A binder at this site on a KTSC domain-containing protein from Rhizobiaceae faces two kinds of chemistry side by side: exposed backbone that offers hydrogen bonds, and a partly nonpolar surface where strands meet a helix. Here a nanobody (VHH) approaches both through CDR2 and CDR3. All structures and binding outcomes below are computed, and none is measured.

Target sequence: MHRIAVSSRLIAEIAYDPDRQHLDVTFQDGVVRELAQVPTKTVSGLLTATSPGSYYMTYIRKVFPRRDGTAASQSARTA

Starting nanobody: QVQLVESGGGLAQAGGSLRLSCAASGRSISDYNMAWFRQPPGKEREFVAAGIKTFGFTYYADSVKGRFTISRDNAKNTVYLQMNSLKPEDTAVYYCAAAERANLLNEAVYDYWGQGTQVTVSS

A model of the two together, with the target as the first chain:
Amino acid sequence: MHRIAVSSRLIAEIAYDPDRQHLDVTFQDGVVRELAQVPTKTVSGLLTATSPGSYYMTYIRKVFPRRDGTAASQSARTA
Amino acid sequence: QVQLVESGGGLAQAGGSLRLSCAASGRSISDYNMAWFRQPPGKEREFVAAGIKTFGFTYYADSVKGRFTISRDNAKNTVYLQMNSLKPEDTAVYYCAAAERANLLNEAVYDYWGQGTQVTVSS
Repeated sequence: MHRIAVSSRLIAEIAYDPDRQHLDVTFQDGVVRELAQVPTKTVSGLLTATSPGSYYMTYIRKVFPRRDGTAASQSARTA
Repeated sequence: QVQLVESGGGLAQAGGSLRLSCAASGRSISDYNMAWFRQPPGKEREFVAAGIKTFGFTYYADSVKGRFTISRDNAKNTVYLQMNSLKPEDTAVYYCAAAERANLLNEAVYDYWGQGTQVTVSS
């Protein structure tokens, strides 16, 4: 996992594994969302977006499956 | 704090090549996302290329993609911009910049800047 701090009001950092296509998003409130099947191009889009938070909400939040299982929904994202 | 000094600018012919260097001191470049920006005559400064500190992820402005390559040598604490197939439109002052947080195209995220090096491409 490669950890990258992000300049965003919503997102504090991401951790990405390009070989497994795993993306963990840590929000400013400390909540973590663990995602699977995230292509490198999507991570590129997030890191180059004018607003990483808006990019996340539009292109990531409801698009990719969670890999921590359905029970992990108790770690609900706050915004 | 990291201090950045660009070098390798100068006069080139269209179609030629130059390699810019950005020597860093004070801190390791492995701690930073590194970028090149440029300011053409009479225009606003614009993004050229960036590299993420933690893996080999790089991103290029469309106008330079396929012609320019950003790289880093952590042992020499230096970032490079290899510029091939130069065009008169590449004439600008080139700046090296460093940031701890990613928002790669946004100048405001880069806290540390070099003084710039002039590149002039004659037609």

Residues are numbered sequentially along each chain, not by an antibody scheme. Every substitution is in the nanobody and is made on the template, the best design so far, which is initially the starting sequence.

## Trial 1: R101→Y

R101 in CDR3 lies against target A5, V6 and S7, where a strand runs into a loop. With tyrosine here, the nanobody is predicted to bind much more weakly. No reliable complex emerges, perhaps because a rigid ring cannot follow this stretch as a flexible chain can.

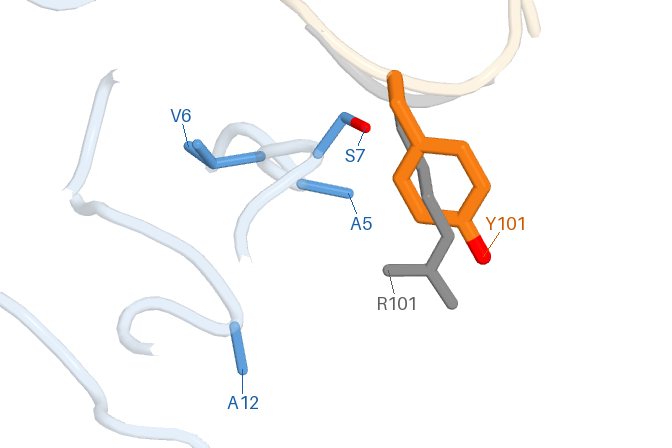
R101→Y beside target A5, V6 and S7, with the old side chain in gray, the new one in orange and target residues in blue. Only one of the repeated predictions is pictured each time, with dashes for its possible hydrogen bonds; the text follows the consensus of the predictions, so the two can differ.

## Trial 2: F57→K

The ring of F57 in CDR2 rests on S44 and L47 of the target helix. Lysine is predicted to be strongly deleterious, and the binding mode becomes uncertain. The likely cost is trading a broad nonpolar face for a charge beside a leucine.

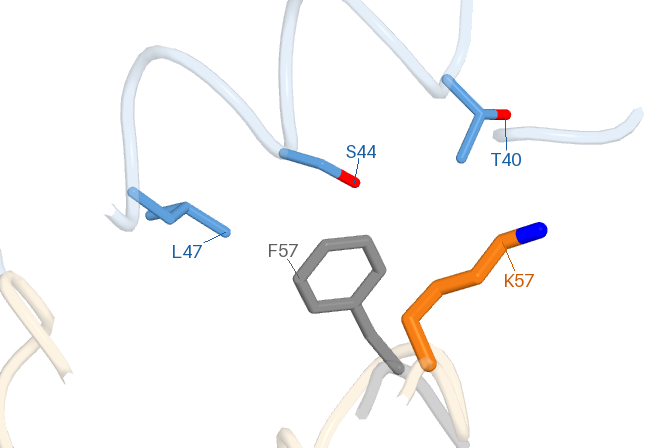
F57→K near target T40, S44 and L47.

## Trial 3: F57→N

Asparagine replaces the same ring over target S44 and L47 with a small, neutral amide. Predicted binding is much weaker, with no dependable placement of the nanobody. Since a neutral residue also fares poorly, loss of the ring probably matters beyond any effect of charge.

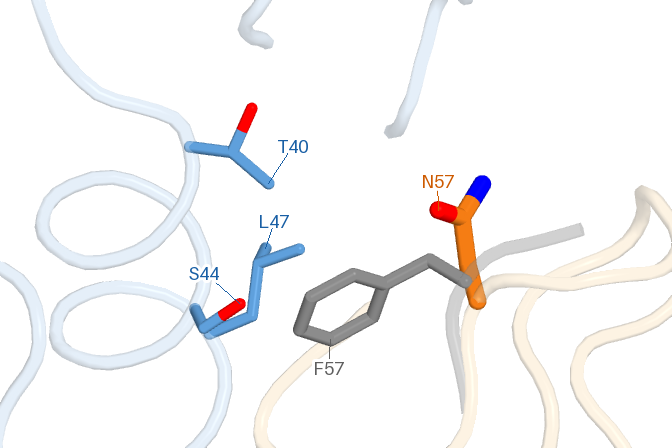
F57→N with target T40, S44 and L47.

## Trial 4: R101→A

Alanine cuts the arginine lying along target A5, V6 and S7 back to a methyl group. The variant underperforms in silico. A101 still touches the same residues, so the shorter side chain seems to fit but cover them less fully.

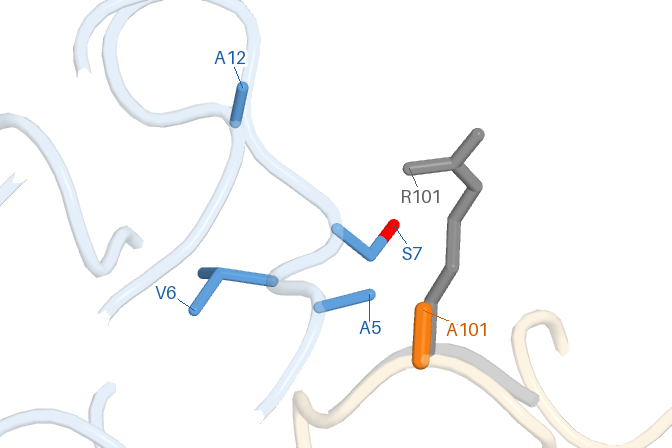
R101→A alongside target A5, V6 and S7.

## Trial 5: T54→M + L104→R

T54 in CDR2 makes a backbone hydrogen bond to target H2. L104 in CDR3 sits against target L47 and T48 and bonds to L47 backbone to backbone. The pair is predicted to bind far more weakly and yields no trustworthy complex. A charge against the helix is a plausible cause, though the longer methionine may contribute.

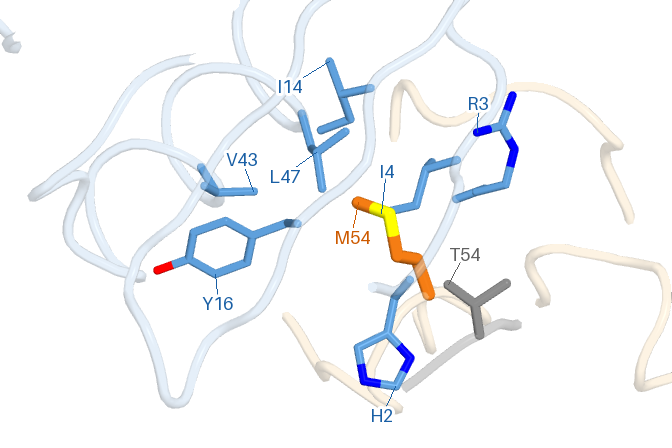
T54→M overlaid on the template's pose, near target H2, R3 and I4.

## Trial 6: F57→Y + L104→H

Both original residues touch target L47, with F57 also meeting S44 and L104 meeting T48. This variant underperforms badly in silico, leaving its contacts unresolved. Each substitution brings a polar group toward the same nonpolar side chain, which may be costly, but their effects cannot be separated.

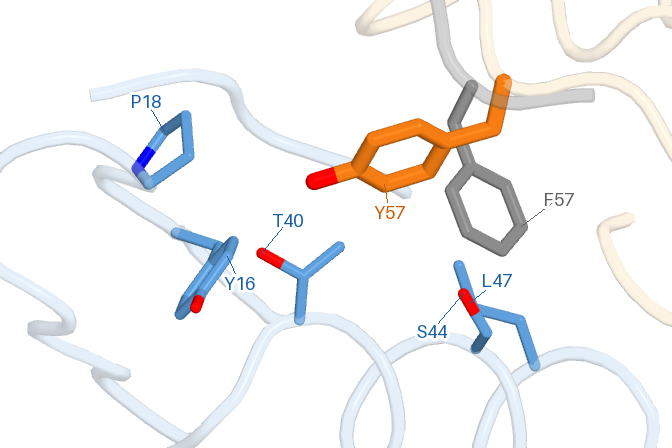
F57→Y among target Y16, T40, S44 and L47.

## Trial 7: K53→R + R101→L

K53 in CDR2 has no consistent partner, while R101 covers target A5, V6 and S7. The variant is predicted to bind more tightly and becomes the template.

R53 grazes target R3, L101 keeps contact with target A5 and S7, and the backbone hydrogen bond from nanobody T54 to target H2 disappears. Leucine may offer more coverage than alanine without the rigid bulk of tyrosine, but the gain could come from either substitution.

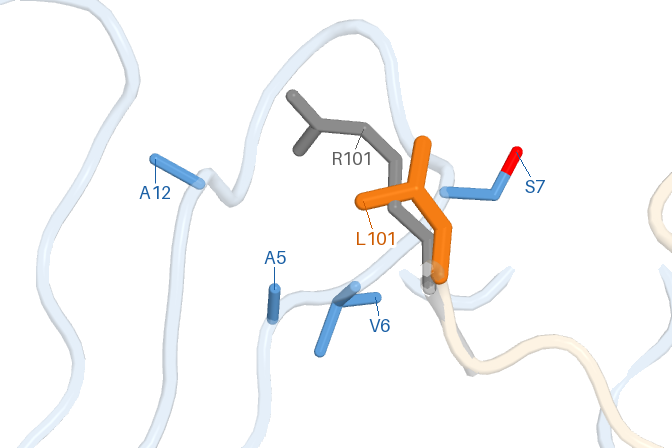
R101→L next to target A5, V6 and S7.

## Trial 8: F55→W + L104→T

In the new template, F55 in CDR2 touches target H2, and L104 meets target L47 through both packing and a backbone hydrogen bond. Predicted binding is far weaker, and no clear arrangement is found. Threonine may be too short to cover the target leucine, or tryptophan too large for its place.

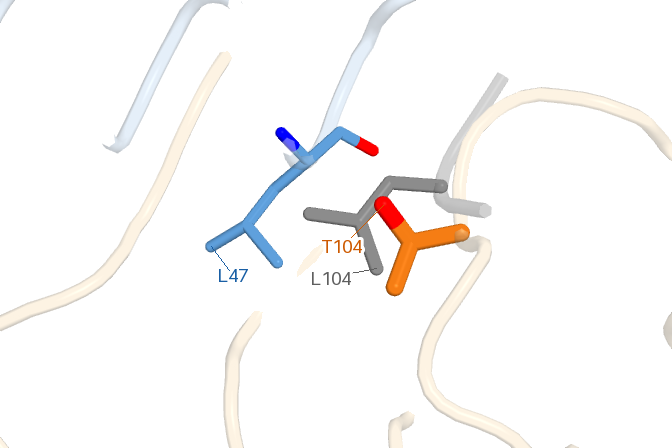
L104→T overlaid on the template's pose, beside target L47.

## Trial 9: T54→Y + A102→H

T54 now only brushes target H2, R3 and I4, while A102 in CDR3 pairs its backbone with those of target A5 and S7. Together the substitutions are predicted to be highly deleterious. The complex is too uncertain to read, but a ring at 102 could hold the backbones apart, and the tyrosine could add crowding.

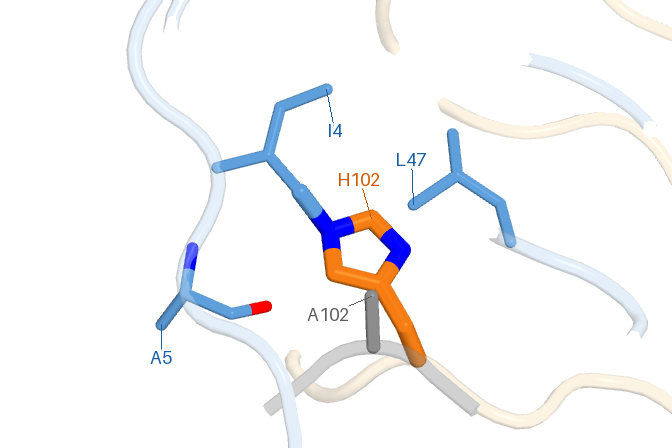
A102→H near target I4, A5 and L47.

## Trial 10: L101→S + L104→D

These CDR3 leucines cover different parts of the target: L101 lies on A5 and S7, and L104 on L47. The variant is predicted to bind much more weakly and has no well-defined position. Losing nonpolar surface at both places is a likely reason, compounded by the cost of stripping water from aspartate.

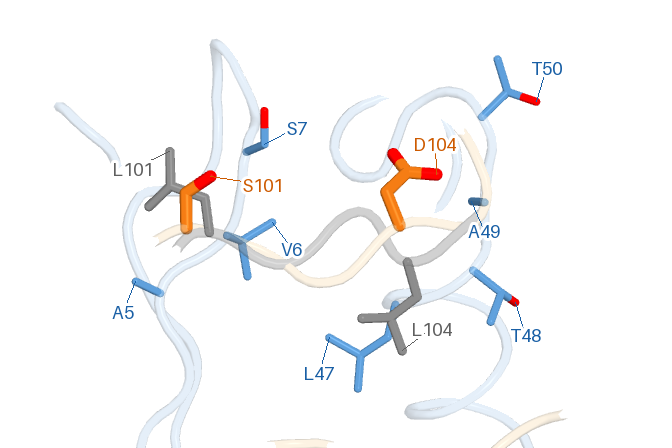
L101→S + L104→D overlaid on the template's pose, with target A5, S7, L47 and T48.

## Trial 11: A102→L + L105→W

A102 hydrogen-bonds to the target backbone at A5 and S7, and L105, further along CDR3, leans on target T48. Enlarging both makes predicted binding much weaker. No contacts can be assigned with confidence; crowding at either position may outweigh the added hydrophobic surface.

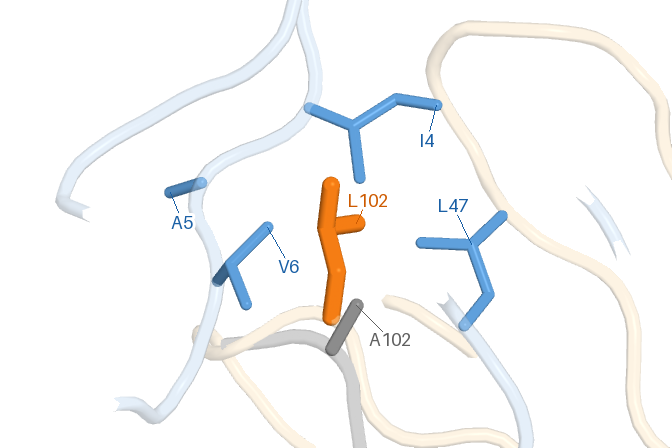
A102→L overlaid on the template's pose, near target I4, A5, V6 and L47.

## Trial 12: Y59→N + V109→T

Y59 in CDR2 rests against target T48, and V109 in CDR3 just reaches target S7. The pair underperforms by a wide margin in silico. N59 and T109 retain those same partners, so the contacts do not explain the drop. Asparagine may cover the helix less well than a ring, but that change is not tested alone.

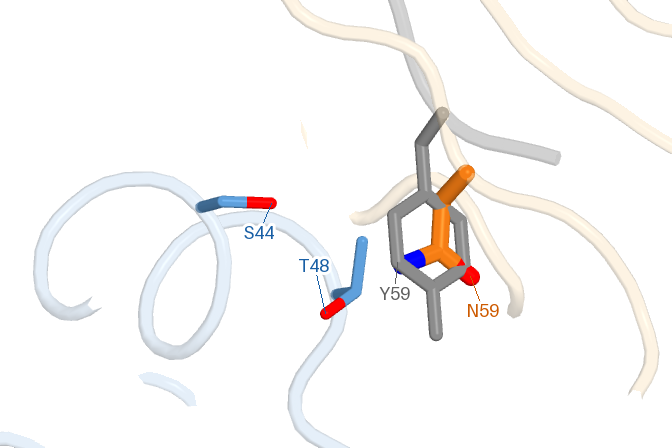
Y59→N beside target S44 and T48.

## Trial 13: F57→W

Tryptophan enlarges the ring of F57, which in this template lies against target S44. The variant outperforms in silico, and W57 is carried forward.

The indole reaches target Y16 on a strand and T40, V43 and L47 on the helix. Nanobody Y59 now touches target S44 and hydrogen-bonds to it. A broad aromatic face probably bridges strand and helix, which would also explain the poor results with lysine and asparagine.

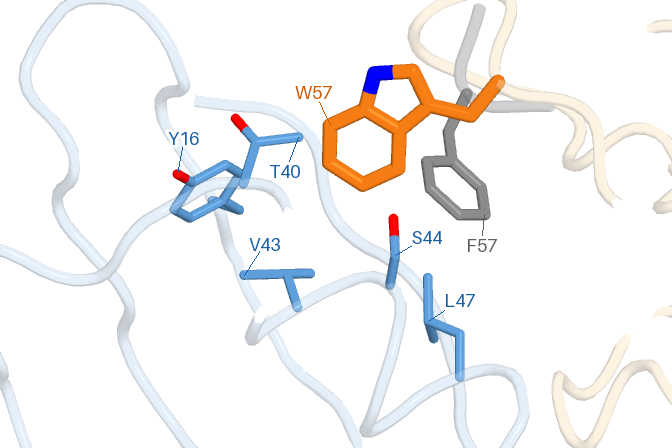
F57→W among target Y16, T40, V43, S44 and L47.

## Trial 14: N103→D

N103 in CDR3 sits against target P52, and aspartate keeps its shape while adding a negative charge. The substitution is predicted to be strongly deleterious. D103 still meets the proline, so packing offers no explanation. The cost may lie in partly burying a charge or losing the amide's hydrogen-bond donor.

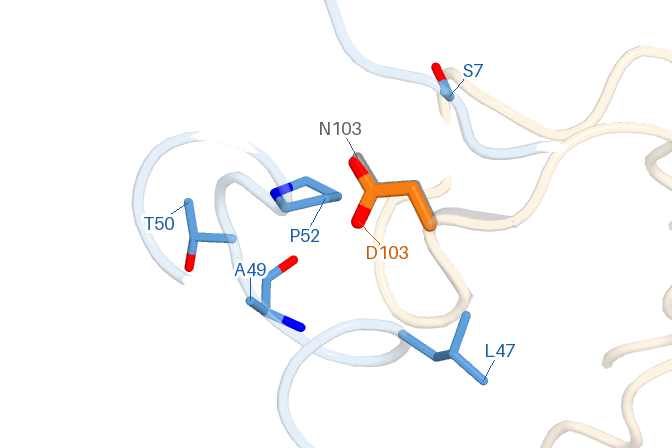
N103→D near target A49, T50 and P52.

## Trial 15: F55→Y + Y59→T

F55 now nestles among target H2, I4, Y16 and P18. Y59 covers target S44 and T48 and hydrogen-bonds to the serine. Predicted binding is far weaker, and the interface cannot be modelled reliably. Threonine probably lacks the reach of tyrosine at 59, and an added hydroxyl at 55 may be hard to accommodate.

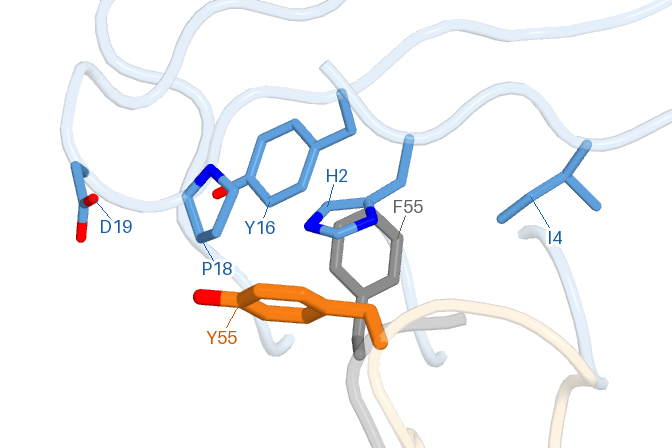
F55→Y among target H2, I4, Y16 and P18.

## Trial 16: A102→T + N103→S

A102 pairs with the backbone of target A5 and S7, and its neighbour N103 touches target P52. The variant is predicted to bind much more weakly.

T102 keeps the pairing, touches target I4 and L47, and adds a hydrogen bond to the A5 backbone. S103 bonds to the backbone of target A49 instead of resting on P52, and nanobody L104 loses its packing against target L47. The new hydrogen bonds apparently do not repay the disturbed fit of CDR3.

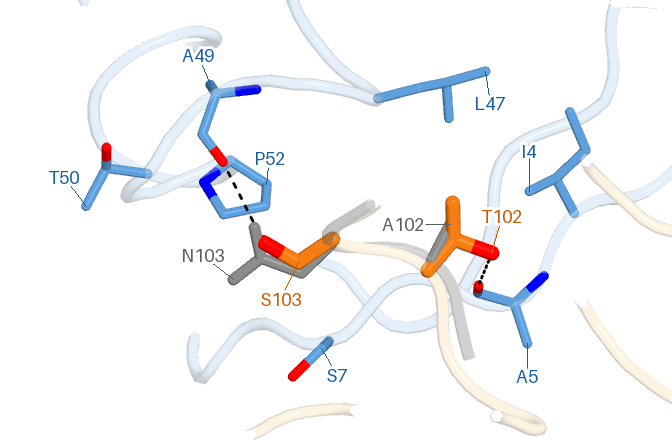
A102→T + N103→S with target I4, A5, S7, L47, A49 and P52.

## Trial 17: A102→F

Phenylalanine puts a large ring on the residue whose backbone bonds to target A5 and S7. It underperforms severely in silico, without a credible bound arrangement. This substitution isolates position 102 and suggests that room there is limited, in line with the variants carrying histidine, leucine or threonine.

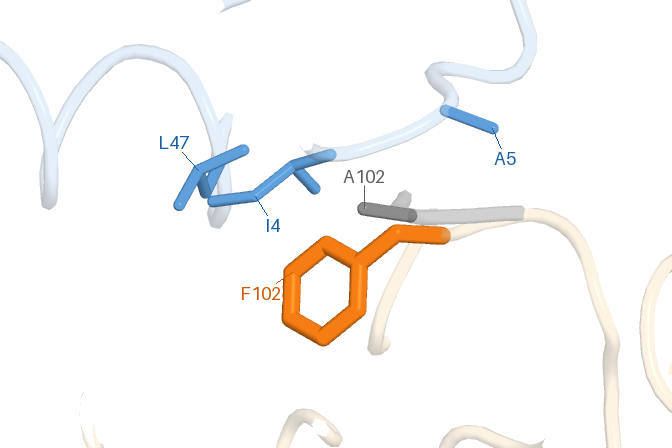
A102→F beside target I4, A5 and L47.

## Trial 18: I52→L + T54→V

In CDR2, I52 touches target I4 and L47, and T54 now rests on target H2. The pair is predicted to be beneficial, and both substitutions enter the template.

L52 keeps the same partners, while V54 meets target I4 as well as H2. Nanobody F55 gives up its contact with target I4, and W57 its contact with target L47. Exchanging threonine's hydroxyl for a methyl may suit the nonpolar I4, although the altered branching at 52 could matter as much.

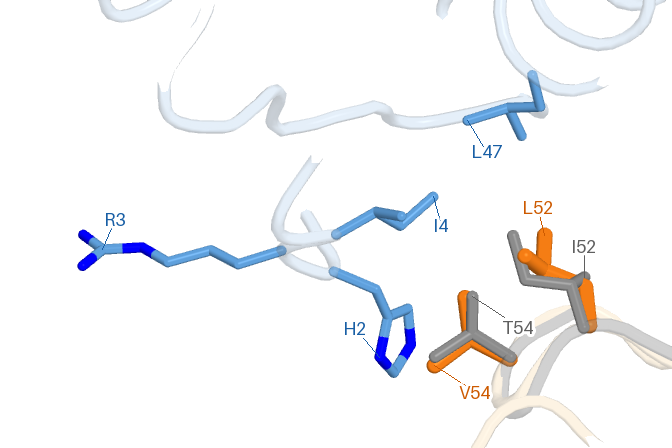
I52→L + T54→V near target H2, R3, I4 and L47.

## Trial 19: R53→Y

In this template, R53 hydrogen-bonds to the backbone of target R3. With tyrosine, predicted binding is weaker, so arginine stays. Y53 also bonds to that backbone and touches target I4, and nanobody W57 regains target L47. These added contacts leave the decline unexplained.

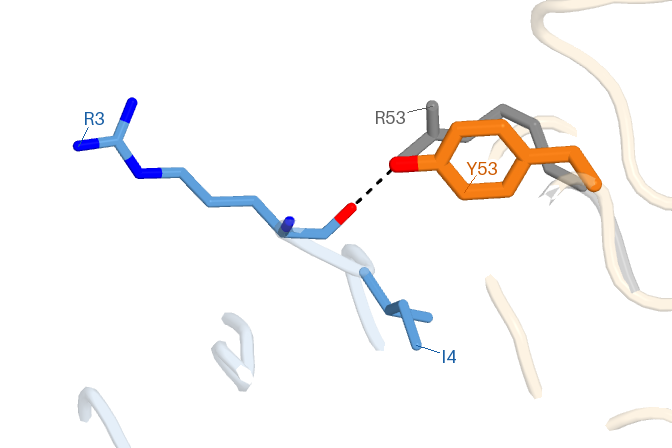
R53→Y beside target R3 and I4.

## The resulting design

The best design is the one from trial 18. It carries I52→L + K53→R + T54→V + F57→W + R101→L and is predicted to bind much more tightly than the start, with a confidently modelled interface.

Final nanobody: QVQLVESGGGLAQAGGSLRLSCAASGRSISDYNMAWFRQPPGKEREFVAAGLRVFGWTYYADSVKGRFTISRDNAKNTVYLQMNSLKPEDTAVYYCAAAELANLLNEAVYDYWGQGTQVTVSS

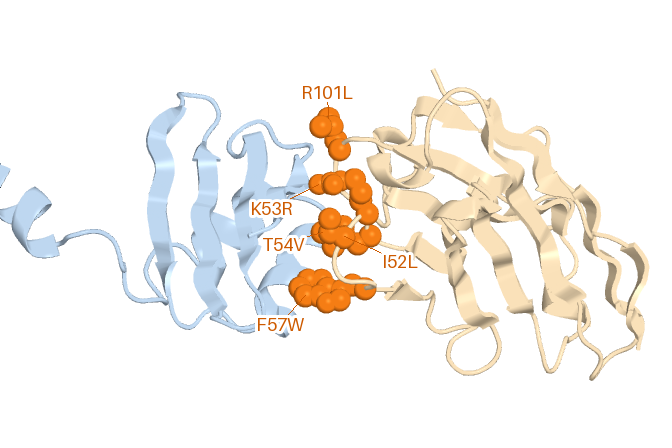
The whole final complex, with the target in pale blue, the nanobody in pale orange and the side chains that differ from the start as orange spheres.

## What the target wants from a binder

In CDR2, the predictions favor aromatic and aliphatic coverage. Tryptophan at 57, against target Y16, T40 and V43, is the only gain traced to a single substitution. It is flanked by F55 on target H2, Y16 and P18, and by Y59 on target S44 and T48. Leucine at 52 and valine at 54 are favored as a pair around target I4, and arginine is preferred to tyrosine at 53, by the backbone of target R3.

In CDR3, they favor preserving the backbone hydrogen bonds from 102 to target A5 and S7 and from 104 to target L47. The preferred side chains are a small alanine at 102, a neutral asparagine at 103 against target P52, and leucines at 101, 104 and 105, although support for these leucines comes from paired substitutions.

The predictions argue against bulk at 102, aspartate at 103, tyrosine or alanine at 101, and lysine or asparagine at 57. With less certainty, they also disfavor polar or charged residues at 104 and small polar ones at 59.